The site on this target, a DUF1450 domain-containing protein from Effusibacillus, mixes acidic side chains with aromatic and aliphatic ones across strands, loops and helices. A binder has to cover the oily patches while replacing the hydrogen bonds that the polar groups otherwise make with water.

Target sequence: MVIEICETNETRMWIPDIRAMLPDAEIVVYSCLDHCNACYLTFFTYVDGELLEAYTPQHLLQKLKHIADSTPP

The starting binder, an antibody Fv: VH: QVQLVESGPEMRKPGESLKISCKTSGYSSSKYQFAWVRQLPGKGLQWMGIILSDDGESRYHPSVQGHVTMSTDSSLTTAYLQWSSLKASDTGIYYCARNATAKRGRELRISWGQGTLVTVSS VL: DIQLTQSPDSLAVSLGERATINCKSSQSNLDPKILEKRMAWYQHKSGQPPKLLFFWATKRASGVSDRFSGSGSGTDFTLTIDNLQAEDVALYYCQHFSPGRENFGQGTKLEIK

Backbone model:
């Protein structure tokens, strides 16, 4: 699982929590992911290239956990 | 090119229920955010809330929290705004707006519906 | 909550002149984490949906005339309309757009003098 995070999105503040919850996930930080709408309104990541958004960091973490639990090996 | 079409004007009495809709005309797409903004008589614009089309996660302005419900359909093309019990103070024009959050880009693009007039009177 | 106070409440300006609309917020719109100003401007004409003019305080939206300009710092923001045209008659709103603190100013009515 590859989790891509934008440096300018507030999701970056929660990287330690993501690492603790998903120790096997690869976390990559970019200076810009060209997703201005998400930078405007949401906490977001790309998970294996697919956009994942939430309105709170808690909801983002819950969605990440659900994807990890639902993804076959 | 992408058009949002809101449901037609509504007249109701206080205490009645109502569900209005905002439908994307054209192609189905993956993920959007739908926002609702209203204009009340003698007042300016009021931001009401926003909903993610894919899973229905929403955020409401405190002034409408618990009074209205936003939802989307399974086709991800229609957003709804509903009241279980209308108040006369709900009279106004309701606009939906859609952000194309699934489309990568640096520009903010917002499509708007034409507005739905809601009249609530005894 | 962030409160936005626009001035003036209404403004009458002659065709071809400059209109200036101010928006003052109770808290800074600069997000220190992303170094961006979370302020937008909207135009609202009777019988039409709102139209986005600027986001991030100074970023012109697609299709907005270069007669319009947005500027400001932290708590004080300005929308300027040069060479005023009849089509510019509308209500104008500033908006703060931090998650959980979205709010509009009370609006400014712009008329031809």
């Amino acid at each position: 699982m590859v989790i891509e995070i934008c440096e300018t999105n507030e999701t970056r503040m929660w990287i330690p929590d993501i690492r603790a919850m998903l120790p096997d996930a690869e976390i990559v930080v970019y200076s810009c992911l060209d997703h201005c709408n998400a930078c405007y309104l949401t906490f977001f990541t790309y998970v294996d290239g697919e956009l994942l958004e939430a309105y709170t960091p808690q909801h983002l973490l819950q969605k990440l956990k659900h994807i990890a639990d639902s993804t076959p090996p | 090119q992408v058009q949002l079409v809101e449901s037609g004007p509504e007249m109701r009495k206080p205490g009645e229920s109502l569900k209005i809709s905002c439908k994307t005309s054209g192609y189905s797409s993956s993920k959007y955010q739908f926002a609702w903004v209203r204009q009340l008589p003698g007042k300016g614009l009021q931001w009401m809330g926003i909903i993610l089309s894919d899973d229905g996660e929403s955020r409401y302005h405190p002034s409408v929290q618990g009074h209205v419900t936003m939802s989307t359909d399974s086709s991800l093309t229609t957003a709804y705004l509903q009241w279980s019990s209308l108040k006369a103070s709900d009279t106004g024009i309701y606009y939906c707006a859609r952000n194309a959050t699934a489309k990568r880009g640096r520009e903010l693009r917002i499509s708007w519906g034409q507005g739905t007039l809601v009249t609530v009177s005894s | 909550d962030i409160q936005l106070t626009q001035s003036p409440d209404s403004l009458a300006v002659s065709l071809g002149e400059r209109a200036t609309i101010n928006c003052k917020s109770s808290q800074s719109n600069l997000d220190p984490k992303i170094l961006e100003k979370r302020m937008a401007w909207y135009q609202h004409k009777s019988g039409q949906p709102p139209k986005l003019l600027f986001f991030w305080a100074t970023k012109r939206a697609s299709g907005v005339s270069d007669r319009f300009s947005g500027s400001g710092s932290g708590t004080d923001f300005t929308l300027t309309i040069d060479n005023l045209q009849a089509e510019d008659v509308a209500l104008y709103y500033c908006q703060h757009f931090s998650p959980g603190r979205e709010n509009f100013g009370q609006g400014t009515k712009l008329e031809i003098k």

Nothing here is measured in a lab: the structures and the outcomes all come from computer prediction. Heavy-chain and light-chain residues carry the prefixes H: and L:, and unprefixed residues belong to the target. Numbering is sequential along each chain. Each step is made on the running best and compared with it.

Step 1. What follows from changing H:Thr101 to Arg in CDR-H3? The threonine hydrogen-bonds to Glu53 and, through its own backbone, to His35.

Result: The ranking is about the same, so the starting design stays. Arginine forms a salt bridge with Glu53 and lies against Leu51, but the His35 bond is gone. These changes may roughly cancel.

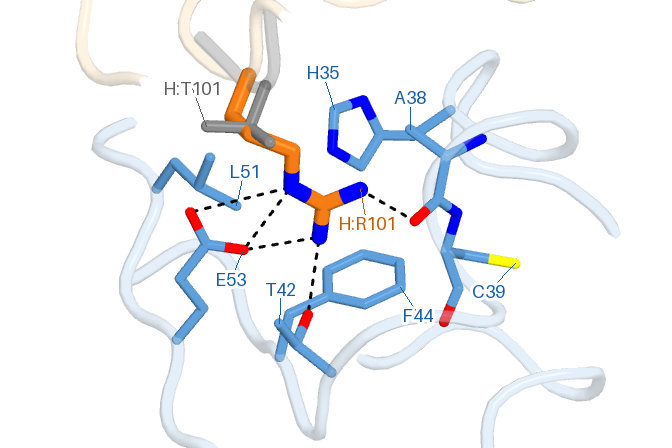
H:Thr101 to Arg near His35, Leu51 and Glu53, with the old side chain gray, the new one orange and target residues blue. Dashes in these pictures mark polar contacts in a single prediction; the description keeps to bonds found in a majority of the models.

Step 2. How do H:Arg59 to Asn and L:Lys33 to Tyr fare together? The CDR-H2 arginine rests on Tyr55. The CDR-L1 lysine makes a salt bridge with Glu10 and a backbone hydrogen bond to Arg12.

Result: No clear change is predicted, and neither is kept. Asparagine still touches Tyr55, while tyrosine gives up Glu10 and packs against Arg12 and Met13. Other contacts come and go, suggesting an even trade.

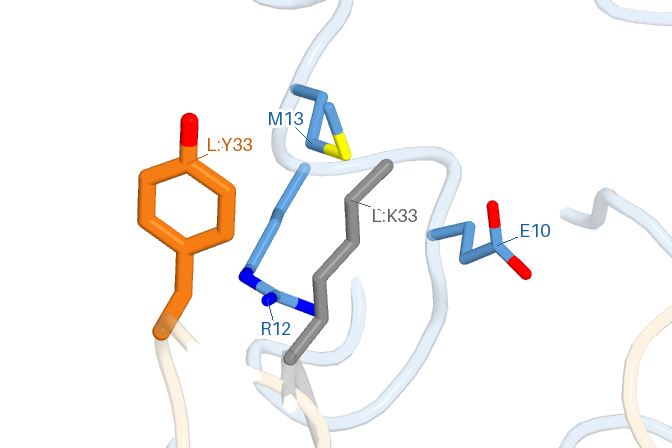
L:Lys33 to Tyr beside Glu10, Arg12 and Met13.

Step 3. What does L:Trp56 to Tyr do? This CDR-L2 tryptophan sits against Cys39 and Tyr40.

Result: The two designs rank about level, and tryptophan stays. Tyrosine loses Cys39 but retains Tyr40, so a smaller aromatic ring seems sufficient.

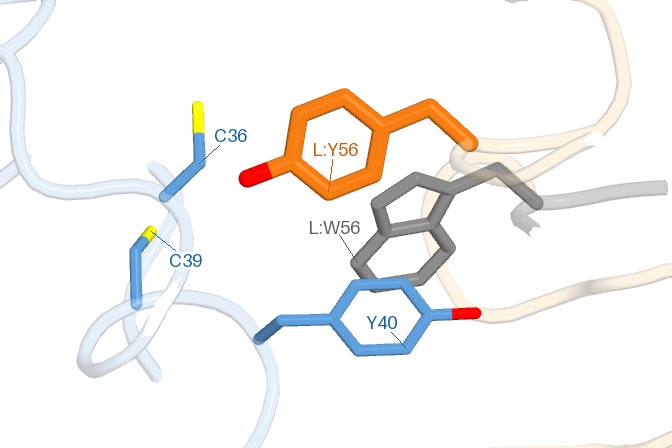
L:Trp56 to Tyr with Cys36, Cys39 and Tyr40.

Step 4. What is the effect of L:Lys37 to Asn? This CDR-L1 lysine has no persistent contact with the target.

Result: Predicted binding is essentially unchanged, and the substitution is dropped. Asparagine makes no lasting contact either, which probably explains why losing the charge matters little.

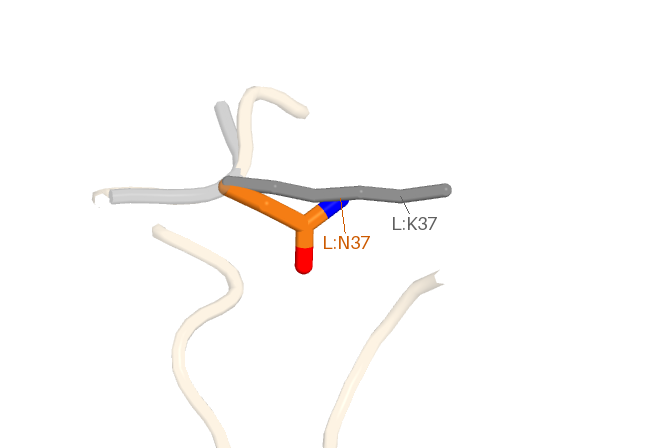
L:Lys37 to Asn, with no target residue near enough to be drawn.

Step 5. How does the design respond to H:Leu52 to Phe plus H:Thr101 to Ile? The CDR-H2 leucine lies against Glu53 and Tyr55, and the threonine bonds to Glu53 and His35.

Result: The pair is a predicted loss and is discarded. The complex is too uncertain to read contacts from. Phenylalanine might crowd its neighbours, and isoleucine lacks a hydroxyl for Glu53, but this step cannot separate the two.

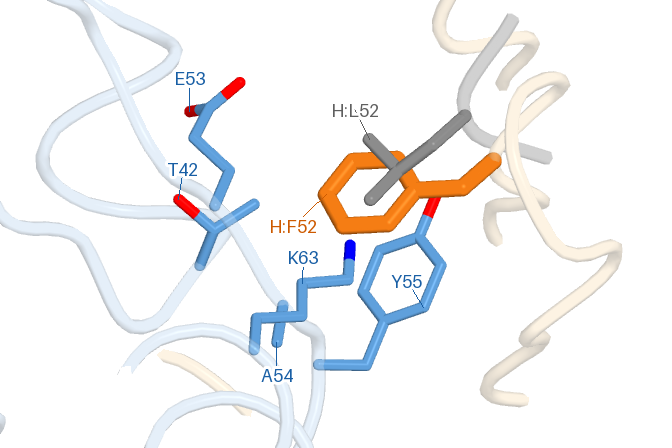
H:Leu52 to Phe near Glu53, Ala54 and Tyr55.

Step 6. What happens with H:Glu57 to Lys in CDR-H2? The glutamate makes a salt bridge with Lys63, hydrogen-bonds to His59 and the Tyr55 backbone, and touches Ala54.

Result: The variant is predicted to bind more weakly, so glutamate stays. No reliable binding geometry emerges. Reversing the charge probably turns attraction to Lys63 into repulsion, and lysine's amine cannot accept the hydrogen bonds that a carboxylate can.

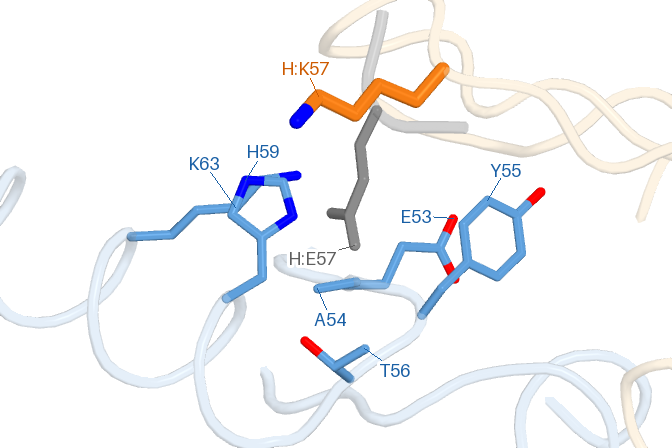
H:Glu57 to Lys near Tyr55, His59 and Lys63.

Step 7. What comes of pairing H:Lys103 to Arg with H:Gly105 to Asp in CDR-H3? The lysine only grazes His35, while the glycine makes backbone-to-backbone hydrogen bonds with Asp34 and Cys36.

Result: The ranking holds about steady, and the pair is set aside. Arginine reaches Glu4 in a salt bridge and lies against Tyr46, and aspartate preserves the backbone bonds. An acid placed near Asp34 could offset the new salt bridge, though neither substitution is tested alone.

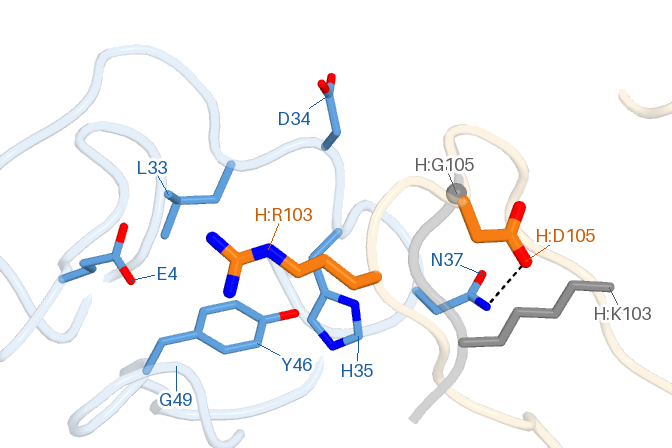
H:Lys103 to Arg and H:Gly105 to Asp with Glu4, Asp34, His35 and Tyr46.

Step 8. How does H:Ile50 to Val compare? This CDR-H2 isoleucine presses against Tyr55.

Result: It outperforms the starting design in silico and becomes the running best. Valine, smaller by one carbon, still touches Tyr55. Elsewhere L:Trp56 picks up Cys36, and H:Gln33 loses a hydrogen bond to Glu53. The extra room may let the interface settle differently, but the contacts offer no clear explanation.

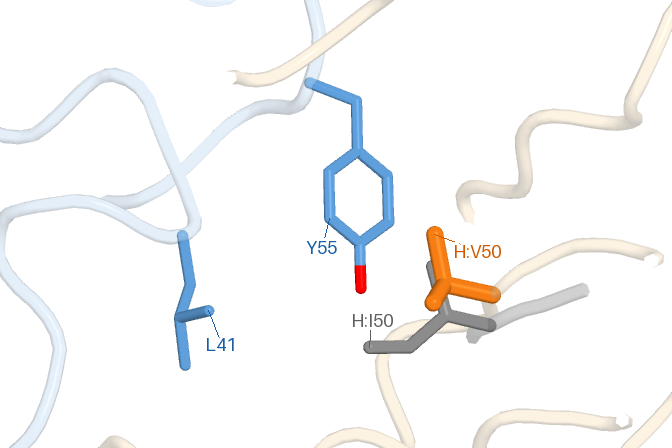
H:Ile50 to Val beside Leu41 and Tyr55.

Step 9. What do H:Thr101 to Ile and L:Lys59 to Phe do together? The threonine now touches and hydrogen-bonds to Glu53, while the CDR-L2 lysine makes no regular target contact.

Result: This design ranks worse, and neither substitution is kept. Its placement on the target is unreliable. H:Ile101 is shared with step 5, which makes it the suspect, although each time it has a companion.

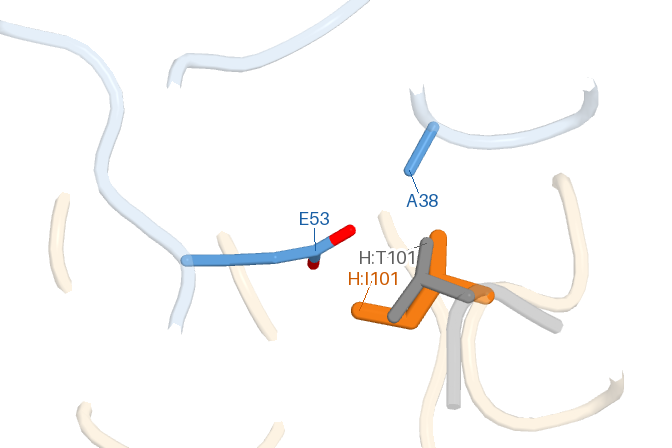
H:Thr101 to Ile near Ala38 and Glu53.

Step 10. What does H:Thr101 to Ile do alone? The hydroxyl being replaced is the one bonded to Glu53.

Result: It underperforms in silico, again without a dependable pose, and threonine stays. Isoleucine could therefore account for the losses in steps 5 and 9, leaving its companions unjudged. Threonine and the much larger arginine both work here, so the likely problem is a nonpolar group that leaves Glu53 without a partner.

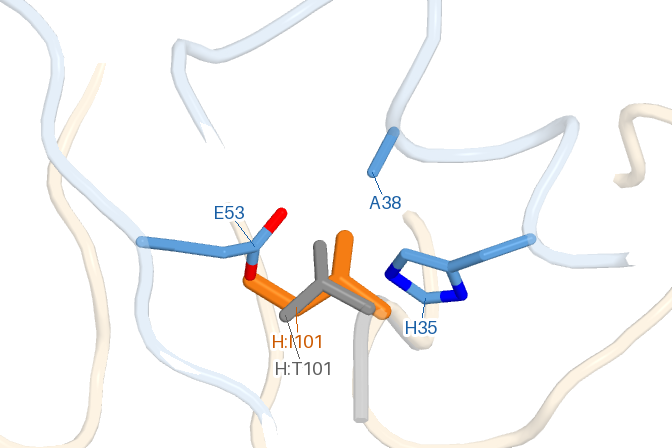
H:Thr101 to Ile with His35, Ala38 and Glu53.

Step 11. What follows from L:Pro99 to Ile in CDR-L3? In the running best, the proline contacts Tyr40, Leu41, Thr42 and Phe43.

Result: This is a predicted gain, and L:Ile99 joins H:Val50 in the running best. Isoleucine retains Leu41, Thr42 and Phe43 but leaves Tyr40. The contacts alone do not explain the gain. A branched side chain may fit this largely hydrophobic patch more closely, or removing proline may let the loop relax.

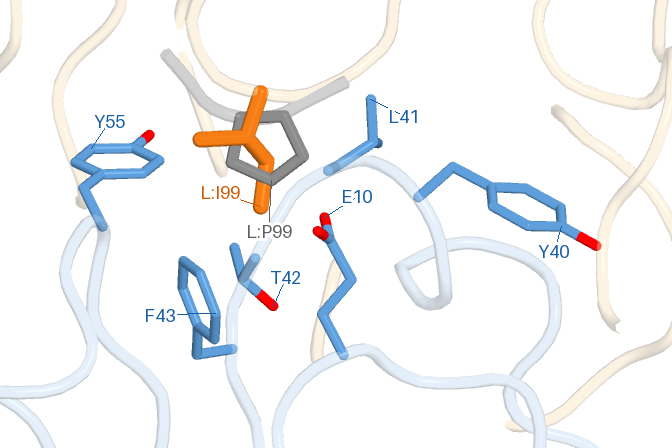
L:Pro99 to Ile with Tyr40, Leu41, Thr42 and Phe43.

Step 12. How do H:Lys103 to Asn and H:Leu108 to Ile fare in CDR-H3? At this stage the lysine only brushes His35 and Asn37, and the leucine brushes Asn37 and Leu41.

Result: There is no appreciable predicted change, so both are dropped. Asparagine skims His35 and isoleucine skims Asn37. Trading one set of marginal contacts for another probably puts little at stake.

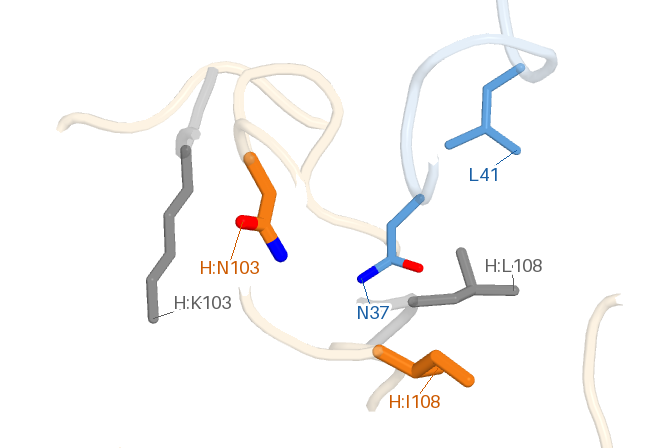
H:Lys103 to Asn and H:Leu108 to Ile with Asn37 and Leu41.

Step 13. What is the effect of L:Ile34 to Ala in CDR-L1? The isoleucine touches Thr8 in the starting design but has no consistent contact in the running best.

Result: The variant ranks about the same and is not carried forward. Alanine also stays clear of the target, so bulk here seems dispensable.

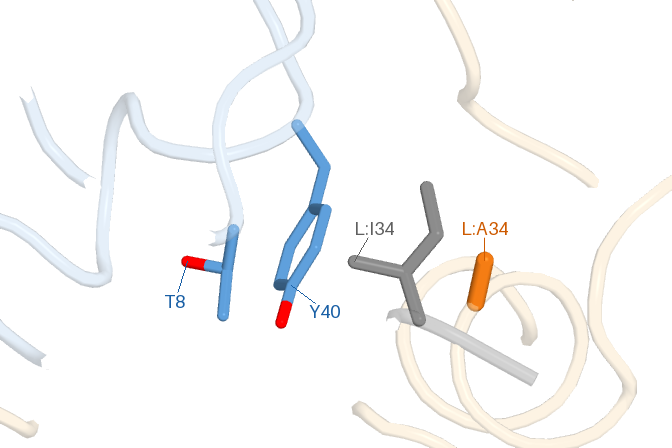
L:Ile34 to Ala with Thr8 and Tyr40.

Step 14. What happens with H:Gln33 to Asn in CDR-H1? The glutamine now lies against Tyr55 and hydrogen-bonds to it.

Result: The predicted loss is large, and glutamine stays. No trustworthy arrangement of the complex remains. Asparagine offers the same amide on a side chain one methylene shorter, so it probably falls short of Tyr55.

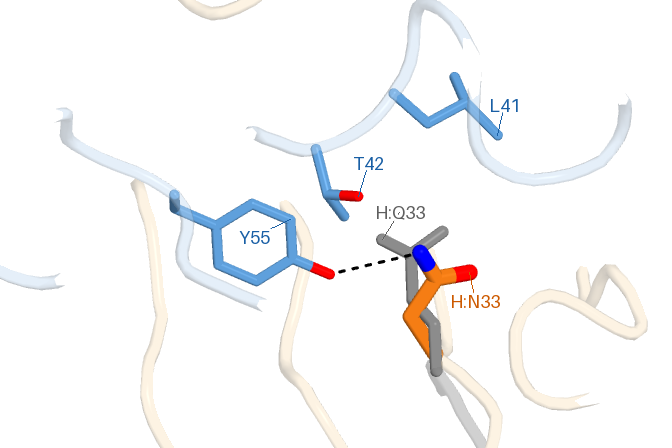
H:Gln33 to Asn near Leu41, Thr42 and Tyr55.

Step 15. What comes of combining H:Thr101 to Arg with H:Lys103 to Arg? The threonine bonds to Glu53 and His35, while the lysine makes only glancing contact with His35 and Asn37.

Result: The design is predicted to bind far more tightly and becomes the running best. H:Arg101 forms a salt bridge with Glu53, and H:Arg103 forms one with Glu4 while resting on Tyr46. Elsewhere L:Arg38 pairs with Glu10, and L:Ile99 reaches Glu10 and Tyr55.

Long, positively charged side chains plausibly suit these acidic strands. Yet each arginine appears earlier without a gain, in steps 1 and 7, so neither can take sole credit. They may cooperate, depend on H:Val50 and L:Ile99, or benefit from the absence of H:Asp105.

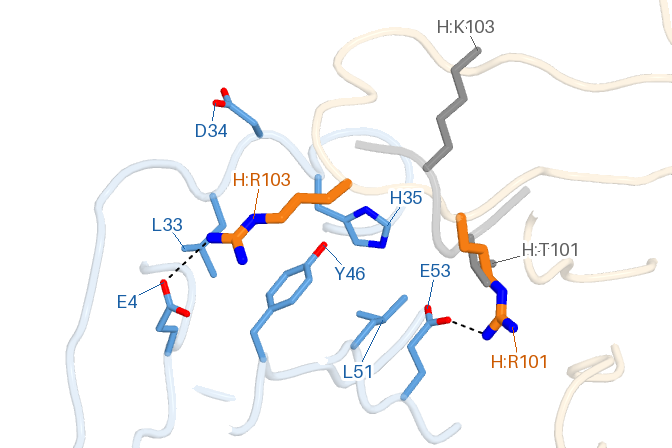
H:Thr101 to Arg and H:Lys103 to Arg with Glu4, Tyr46 and Glu53.

Step 16. How does the design respond to H:Glu107 to Gly? This CDR-H3 glutamate is only just in contact with Asn37.

Result: It ranks worse, so glutamate stays. Glycine grazes Asp34 and Asn37, and H:Arg101 adds a contact with Leu41, none of which explains the loss. Glycine may make the loop too flexible.

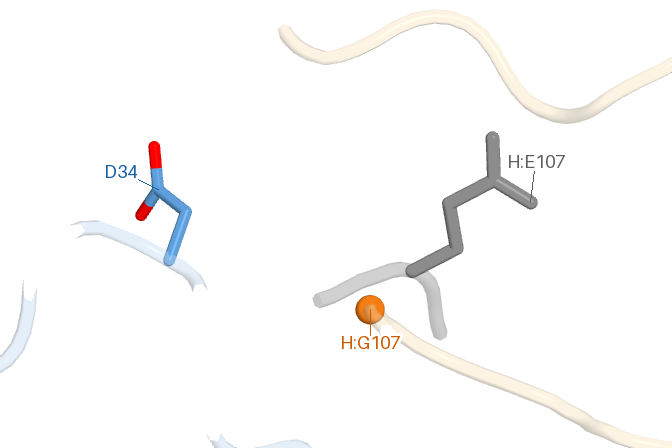
H:Glu107 to Gly near Asp34.

The best design overall comes from step 15 and carries H:Val50, H:Arg101, H:Arg103 and L:Ile99. It ranks far better than the start, and its predicted interface is moderately confident.

Final sequence: VH: QVQLVESGPEMRKPGESLKISCKTSGYSSSKYQFAWVRQLPGKGLQWMGVILSDDGESRYHPSVQGHVTMSTDSSLTTAYLQWSSLKASDTGIYYCARNARARRGRELRISWGQGTLVTVSS VL: DIQLTQSPDSLAVSLGERATINCKSSQSNLDPKILEKRMAWYQHKSGQPPKLLFFWATKRASGVSDRFSGSGSGTDFTLTIDNLQAEDVALYYCQHFSIGRENFGQGTKLEIK

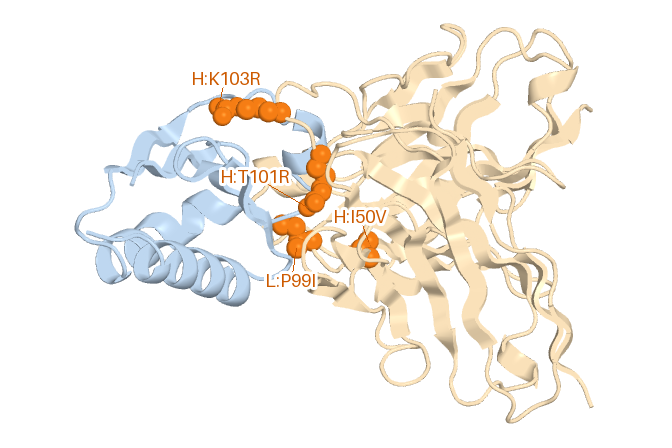
The whole final complex, with the target pale blue, the binder pale orange and the side chains that differ from the start as orange spheres.

The predictions favor a binder that meets the target's acids with arginines: H:Arg101 and H:Arg103 together at Glu53 and Glu4, supported by H:Arg106 at Asp34 and L:Arg38 at Glu10. Lys63 calls for the opposite charge, supplied by H:Glu57 and H:Asp55. The CDR-H3 backbone adds hydrogen bonds along Asp34 to Asn37.

Around Tyr55, the preferred set is the long amide of H:Gln33 and the compact H:Val50, with H:Leu52 alongside. The patch from Leu41 to Phe43 suits the branched, hydrophobic L:Ile99, while Tyr40 accepts either tryptophan or tyrosine at L:56.

The predictions argue against shortening H:Gln33, reversing the charge of H:Glu57, placing nonpolar isoleucine at H:101 beside Glu53, or putting glycine at H:107.